# A nanobody interface on ribosomal protein L38e

A lone arginine stood out among the lysines, leucines and prolines of this site, offering both a charged tip for salt bridges and a long stem for packing. It belonged to the target, large subunit ribosomal protein L38e from the Pentapetalae, a group of flowering plants. The binder was a nanobody of 116 residues. All structures were computed, and each reported effect rests on a model's score for the interface, not on measurement.

Target sequence: MVCAENFCSNSCCVLLCNLQPKQIHEIKDFLLTARRPDATSVRIKKSKDVVKFKVRCSKYLYTLCVFDLQKADKLKQPLPPGLSVQDL

Starting nanobody: EVQLVESGGGLVQAGGSLGLSCSASGLTDEVLMSGWYRQAPGKQREFVARIFFDRSADYADTVKGRFTISRDNAKNTVYLQMNSLKPEDTAVYYCSSLTLDSPTYWGQGTLVTVSS

This is the structural model for those sequences.
């Protein structure tokens, strides 16, 4: 039986893919993600030169990086009112 | 140069209806969200309604069921239909448009007066 000896198990590859966070590159995609029914919270983490918005959904933690502080402050306005927002 | 111009304000009797519009010109950035806010004399500006780029909308509890926000992308215009008006709705109404690459744009305001 050759199937059990495949060089790379699909189960292994799937598990490795699921361990990585998902990065969002466009603001519109982030806003749509934050409005998903399975979105529970947003964490905002400010660093030296970047503000990260992390949306917790059922399967993945989606992260948007914003390098402009004024732009980051603007992004708080369009967030859904029922979403838990933690400013770290 | 971007300009937002509100129109449609005026005097209306309680229980009446009034439609506001906010026309945008010179807009080059993509608009993520447009909204209506109001400020009554002696009070802070408060949220009324907002509409997102995907046309979903949120409303303040005080106006839900009475006001409707909509947009016409071809005309770059945002509308606020106000029904069942109350004297408490008397305020200066401001429209705004949120973009990420430019300052937030605000209109000059249009006065709505609801008499009993």
């Amino acid at each position: 039986m050759v199937c059990a000896e495949n060089f790379c198990s699909n189960s292994c590859c799937v598990l490795l893919c699921n361990l990585q966070p998902k990065q969002i590159h466009e603001i519109k995609d982030f806003l749509l993600t934050a409005r998903r029914p399975d979105a529970t919270s947003v964490r905002i983490k400010k660093s030296k030169d970047v503000v990260k918005f992390k949306v917790r959904c059922s399967k993945y933690l989606y992260t948007l990086c914003v390098f402009d502080l004024q732009k980051a402050d603007k992004l708080k306005q369009p967030l859904p009112p029922g979403l838990s927002v933690q400013d770290l | 140069e971007v300009q937002l111009v509100e129109s449609g304000g005026g005097l209306v009797q309680a229980g009446g209806s009034l439609g506001l519009s906010c026309s945008a010109s010179g807009l080059t950035d993509e608009v993520l969200m447009s909204g209506w806010y109001r400020q009554a004399p002696g009070k802070q500006r408060e949220f009324v309604a907002r509409i997102f780029f995907d046309r979903s909308a949120d409303y303040a509890d005080t106006v839900k069921g009475r006001f409707t926000i909509s947009r016409d992308n071809a005309k770059n215009t945002v509308y606020l239909q106000m029904n069942s008006l109350k004297p408490e709705d008397t305020a200066v109404y401001y429209c705004s448009s949120l973009t990420l690459d430019s300052p937030t744009y605000w209109g000059q305001g249009t006065l709505v007066t609801v008499s009993s």

With each chain numbered sequentially, the target's arginine was Arg35. It shared a helical stretch with Ile27, Lys28, Leu31 and Leu32. A second stretch supplied Lys71, Lys74, Leu75 and Gln77, followed by a loop of Pro78, Leu79, Pro80 and Pro81. The nanobody met this surface with its three binding loops, CDR1, CDR2 and CDR3. Each variant was built on and compared with the reference, the best design up to that point.

## The helical surface

The substitution D54M replaced the binder's Asp54, a CDR2 residue that lay against the target's Leu32. The variant scored about level with the reference and was not kept. Methionine retained the contact and also reached Arg35. Although its nonpolar chain seemed a better partner for leucine than a carboxylate, the added packing brought no clear predicted gain.

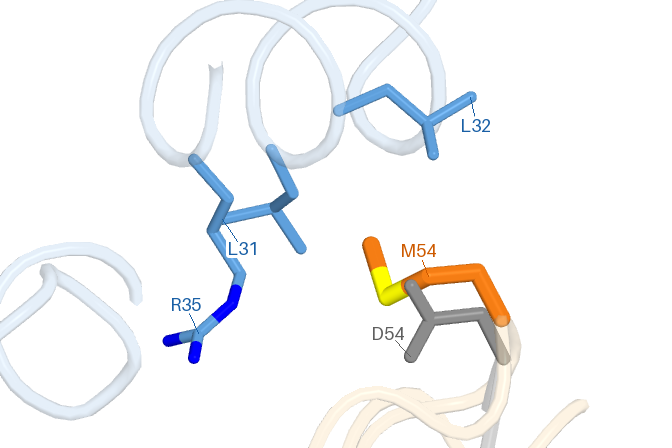
D54M beside the target's Leu31, Leu32 and Arg35, with the old side chain gray, the new one orange and target residues blue, as in all close-ups. Each close-up shows one of several predicted models, with close polar atoms joined by dashes; the description keeps to bonds found in a majority of the models.

F53E and D58Y were made together in CDR2. The binder's Phe53 had rested on the target's Lys28, Leu31 and Leu32, while Asp58 formed a salt bridge with Arg35 and touched Pro81. The pair was expected to reduce affinity and was dropped. No reliable pose emerged. Placing a charge against two leucines could have been costly, as could losing the salt bridge, but the effects could not be separated.

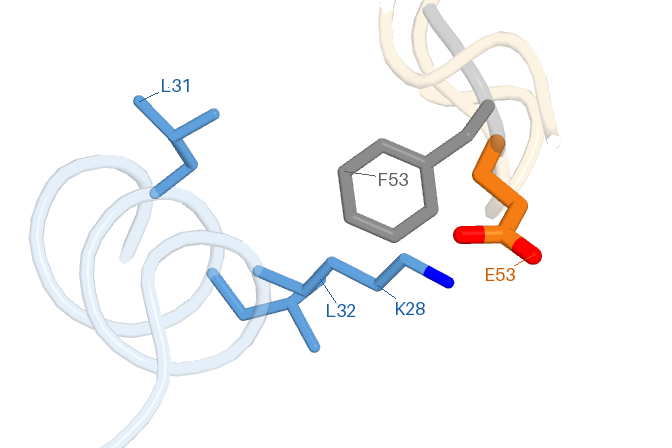
F53E with the target's Lys28, Leu31 and Leu32.

Another variant combined F53R with L100V, changing both that same ring and a CDR3 leucine that packed against the target's Ile27 and Leu75. It came out behind in the prediction, so the reference stood. The model could not place it with confidence. Arginine would have brought positive charge near Lys28, and the shorter valine might have fallen short of its nonpolar partners. Either could have contributed.

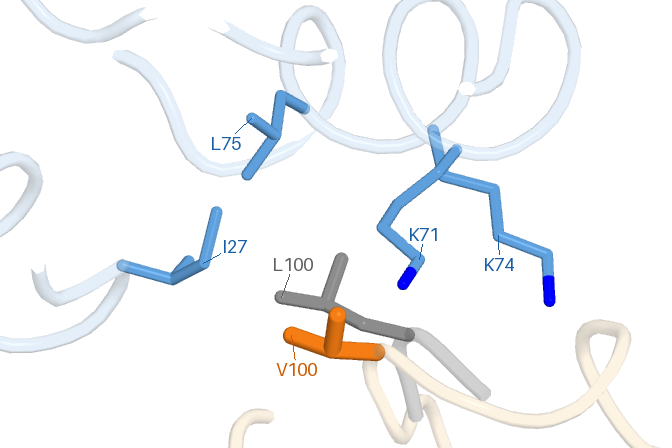
L100V, with the variant laid onto the earlier design's pose, beside the target's Ile27, Lys71, Lys74 and Leu75.

## Around the proline-rich loop

R50D in CDR2 was paired with T104M in CDR3. The binder's Arg50 had hydrogen-bonded to the backbone of the target's Gln77 and Leu79, despite lying near the like charge of Arg35, whereas Thr104 only grazed Lys74. This combination was computed to be unfavorable and was discarded. Its pose was uncertain. Aspartate would have removed the repulsion, but it could not donate hydrogen bonds to backbone carbonyls. That was a plausible cost, though T104M may have shared the blame.

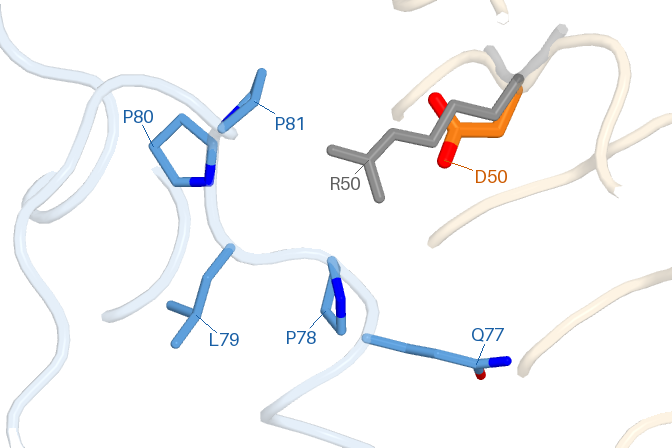
R50D with the target's Gln77, Pro78, Leu79, Pro80 and Pro81.

T104Y alone put a large aromatic side chain where the binder's threonine had skimmed the target's Lys74. Predicted binding was essentially unchanged, and threonine stayed. The tyrosine packed against Gln77, while the binder's Leu32 gained contact with the target's Leu31, and Arg50 with Pro78. Additional contacts did not by themselves raise the score.

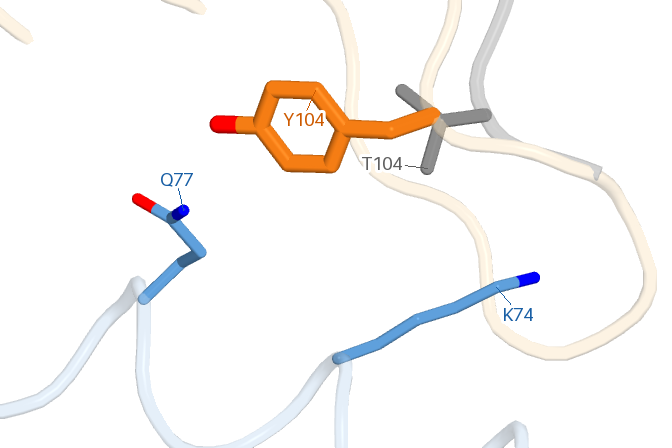
T104Y near the target's Lys74 and Gln77.

L98G removed the side chain of the binder's Leu98, which lay in CDR3 against the target's Lys74 and Pro78. Inferior by the score, the variant was set aside. It had no dependable pose. Glycine probably left a gap over the proline ring and lysine stem, and it may also have loosened the binding loop.

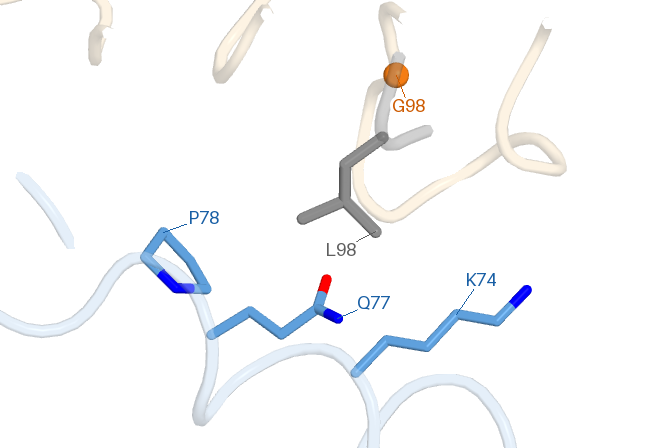
L98G with the target's Lys74, Gln77 and Pro78.

In CDR1, M33R replaced a methionine that also packed on the target's Pro78. The substitution was predicted to diminish binding and was not retained. The model did not settle on a placement. A charged group was probably a poor match for the nonpolar proline ring, particularly with the binder's Arg50 already working on the same loop.

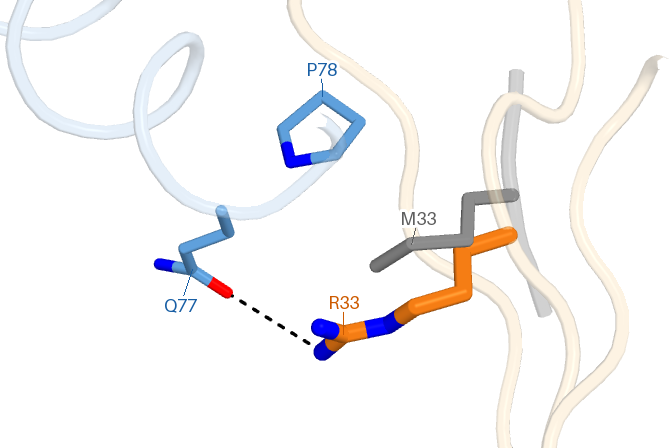
M33R beside the target's Gln77 and Pro78.

L98F exchanged the binder's leucine over Lys74 and Pro78 for an aromatic residue. This substitution was expected to enhance affinity, and the variant became the reference. Phenylalanine kept both contacts and added Gln77, although the binder's Leu32 lost its packing on Lys28. Together with the glycine result, this suggested that the position rewarded nonpolar bulk, with a broad ring covering the surface more fully than leucine.

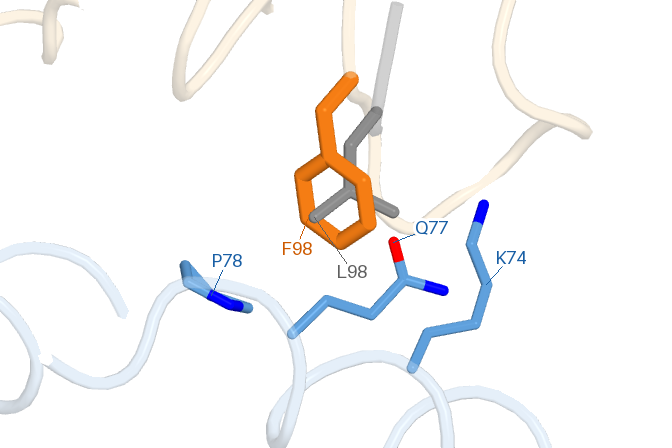
L98F against the target's Lys74, Gln77 and Pro78.

M33D and D54E were then introduced on the Phe98 background. The binder's Met33 had contacted the target's Pro78, and Asp54 the target's Leu32. The variant fell far behind in the prediction and was rejected. No trustworthy pose was obtained. As with M33R, a charge had replaced a nonpolar partner of the proline, which offered a consistent explanation, but the longer acid at position 54 could also have mattered.

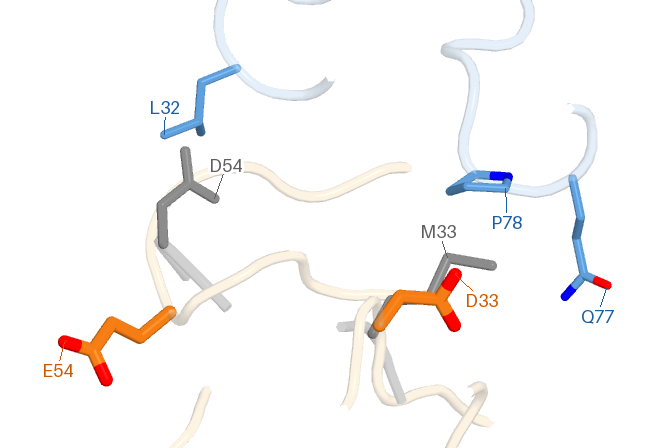
M33D and D54E with the target's Leu32, Gln77 and Pro78.

## CDR2 beside Arg35

D54M returned, now accompanied by D29F in CDR1. The binder's Asp54 lay against the target's Leu32, while Asp29 had no stable contact with the target. The pair was predicted to boost binding, and both substitutions entered the reference. Met54 spanned the target's Leu31, Leu32 and Arg35, and the binder's Ser56 gained packing on Arg35. Phe29 made no lasting contact. The broader packing was a possible cause, but D54M alone had been neutral in the starting design, so credit could not be divided among Met54, Phe29 and the new background.

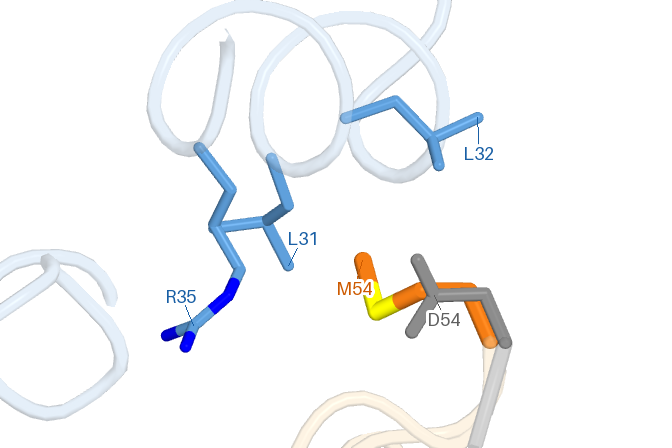
D54M with the target's Leu31, Leu32 and Arg35.

F52L reduced the size of the binder's Phe52, which touched both Arg35 and Pro78 of the target. The variant proved superior by the score and took over as the reference. Leucine kept the packing on Arg35 but gave up Pro78. A smaller side chain might have let its neighbors settle more comfortably, though the contacts did not explain the gain.

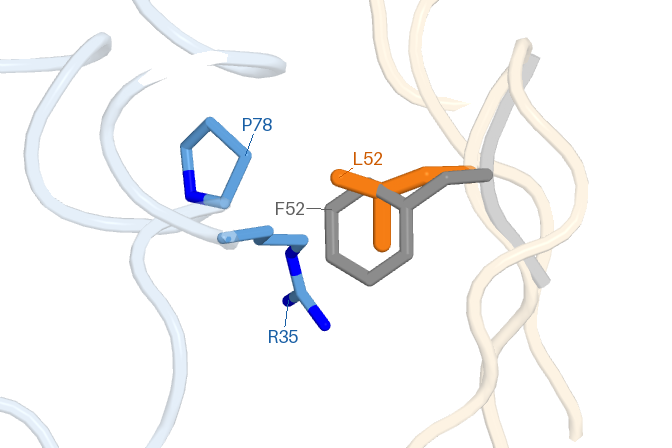
F52L near the target's Arg35 and Pro78.

M54L substituted a branched side chain for the binder's methionine across the target's Leu31, Leu32 and Arg35. It was computed to be strongly unfavorable, and methionine remained. Leu54 held no consistent contact with the target. Packing of the binder's Arg50 on Pro78 and of Ser56 on Arg35 also disappeared. Nonpolar character was evidently insufficient here, and the reach and flexibility of methionine probably suited the surface better.

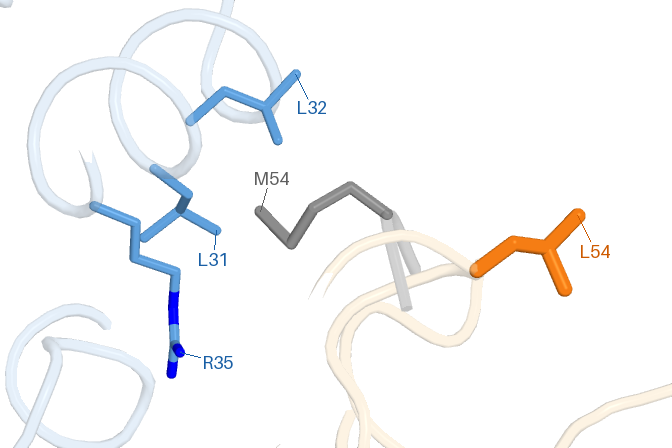
M54L with the target's Leu31, Leu32 and Arg35.

## The lysines and the loop backbone

L32F enlarged the binder's Leu32, a CDR1 residue that in the current reference again rested on the target's Lys28. The substitution was expected to reduce affinity sharply and was not adopted. The ring touched Ile27 as well as Lys28, but the binder's Arg50 lost its hydrogen bonds to the Gln77 and Leu79 backbone and its packing on Pro78. The extra bulk appeared to have shifted the binder, gaining a local contact at the expense of its hold on the loop.

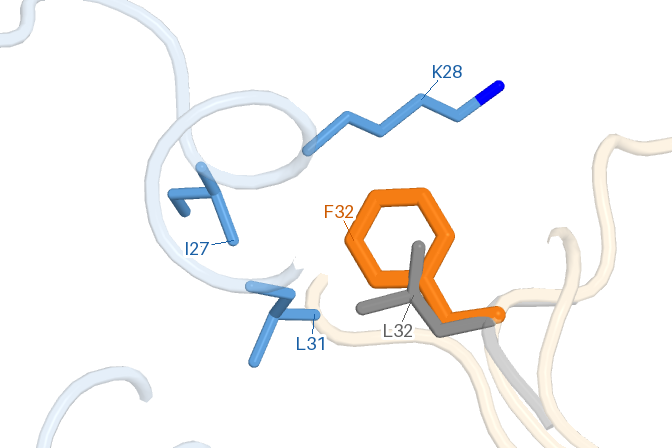
L32F beside the target's Ile27, Lys28 and Leu31.

T99I and D101Y altered CDR3 together. The binder's Thr99 had hydrogen-bonded through its backbone to the target's Lys74, and Asp101 had formed a salt bridge with Lys71. By the score the variant was greatly inferior, which left the reference in place. Ile99 preserved the backbone bond, but Tyr101 merely packed on Lys71. The binder's Leu100 lost a contact with Lys74, and Ser56 its packing on Arg35. The missing charge pair was a likely cause, although neither substitution was tested alone.

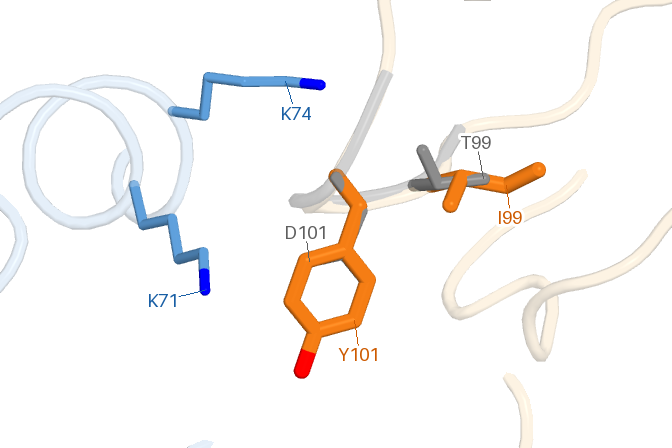
D101Y and T99I with the target's Lys71 and Lys74.

L32G and R50N shortened two binder side chains, the leucine on the target's Lys28 and the arginine that engaged Gln77, Pro78 and Leu79. Together they were predicted to diminish binding greatly, and neither was kept. The nanobody adopted a different pose, in which Gly32 only brushed the target's Leu32 and Asn50 scarcely reached Arg36. Removing supports on both sides of the site may have undone the original orientation.

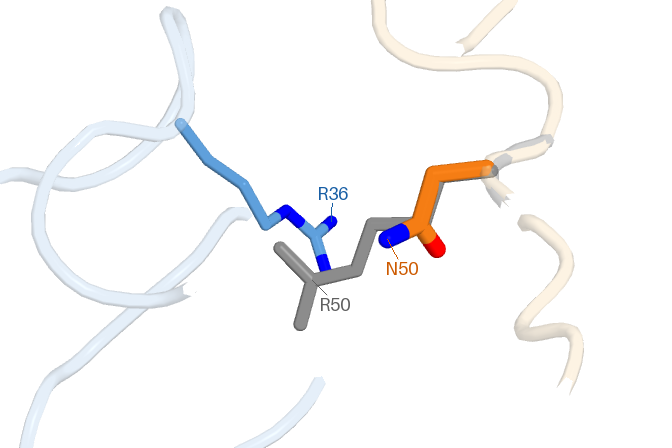
R50N near the target's Arg36, with the old binder laid onto the new pose.

R50F changed only the binder's Arg50, with its hydrogen bonds to the target's loop backbone and its contact with Pro78. The variant came out far behind in the prediction, and arginine was retained. The model found no convincing pose. Phenylalanine offered bulk without repelling Arg35, but it had no hydrogen-bond donor. In keeping with the variants carrying aspartate and asparagine, this suggested a need for both length and donor groups.

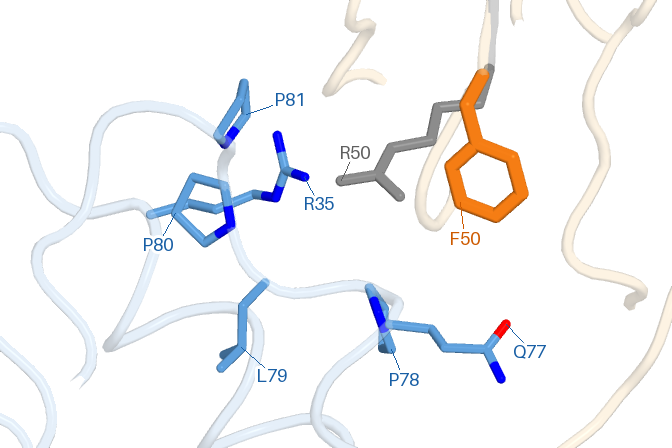
R50F, with the variant laid onto the earlier design's pose, beside the target's Arg35, Gln77, Pro78, Leu79, Pro80 and Pro81.

## What the target asked of a binder

The best design carried D29F, F52L, D54M and L98F. It was far superior to the start by the score, and its interface was predicted with confidence.

Final nanobody: EVQLVESGGGLVQAGGSLGLSCSASGLTFEVLMSGWYRQAPGKQREFVARILFMRSADYADTVKGRFTISRDNAKNTVYLQMNSLKPEDTAVYYCSSFTLDSPTYWGQGTLVTVSS

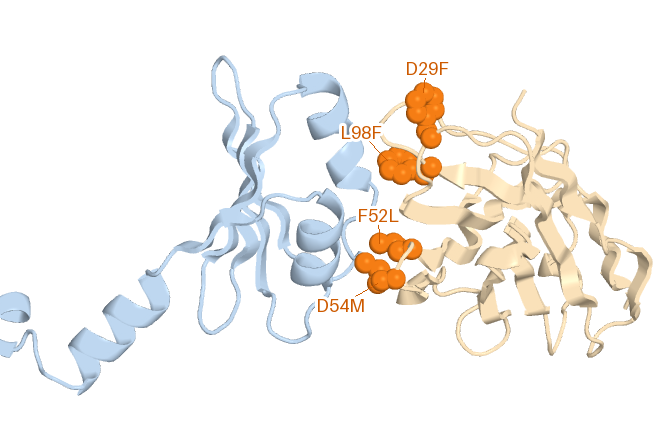
The whole final complex, with the target pale blue, the binder pale orange and side chains that differ from the start as orange spheres.

The predictions favored nonpolar packing on the target's helices and Pro78. On the binder, this meant an aromatic ring at position 98, methionine at 33 and 54, and leucine in preference to phenylalanine at 32 and 52. Phe53 and Leu100 covered the helical leucines and Ile27, though they were only changed in paired substitutions. Phe29 had no demonstrated role.

Among polar contacts, the predictions favored Arg50 against the backbone of the target's Gln77 and Leu79, even with Arg35 nearby. The best design also kept the binder's Glu30, Asp58 and Asp101 paired with the target's Lys28, Arg35 and Lys71, and backbone hydrogen bonds from Thr99 and Ser102 to Lys74, although none of these was tested in isolation. The changes to avoid, by the predictions, were replacing Arg50, putting charge at 33 or 53, stripping the side chain from 98, enlarging 32 and using leucine at 54.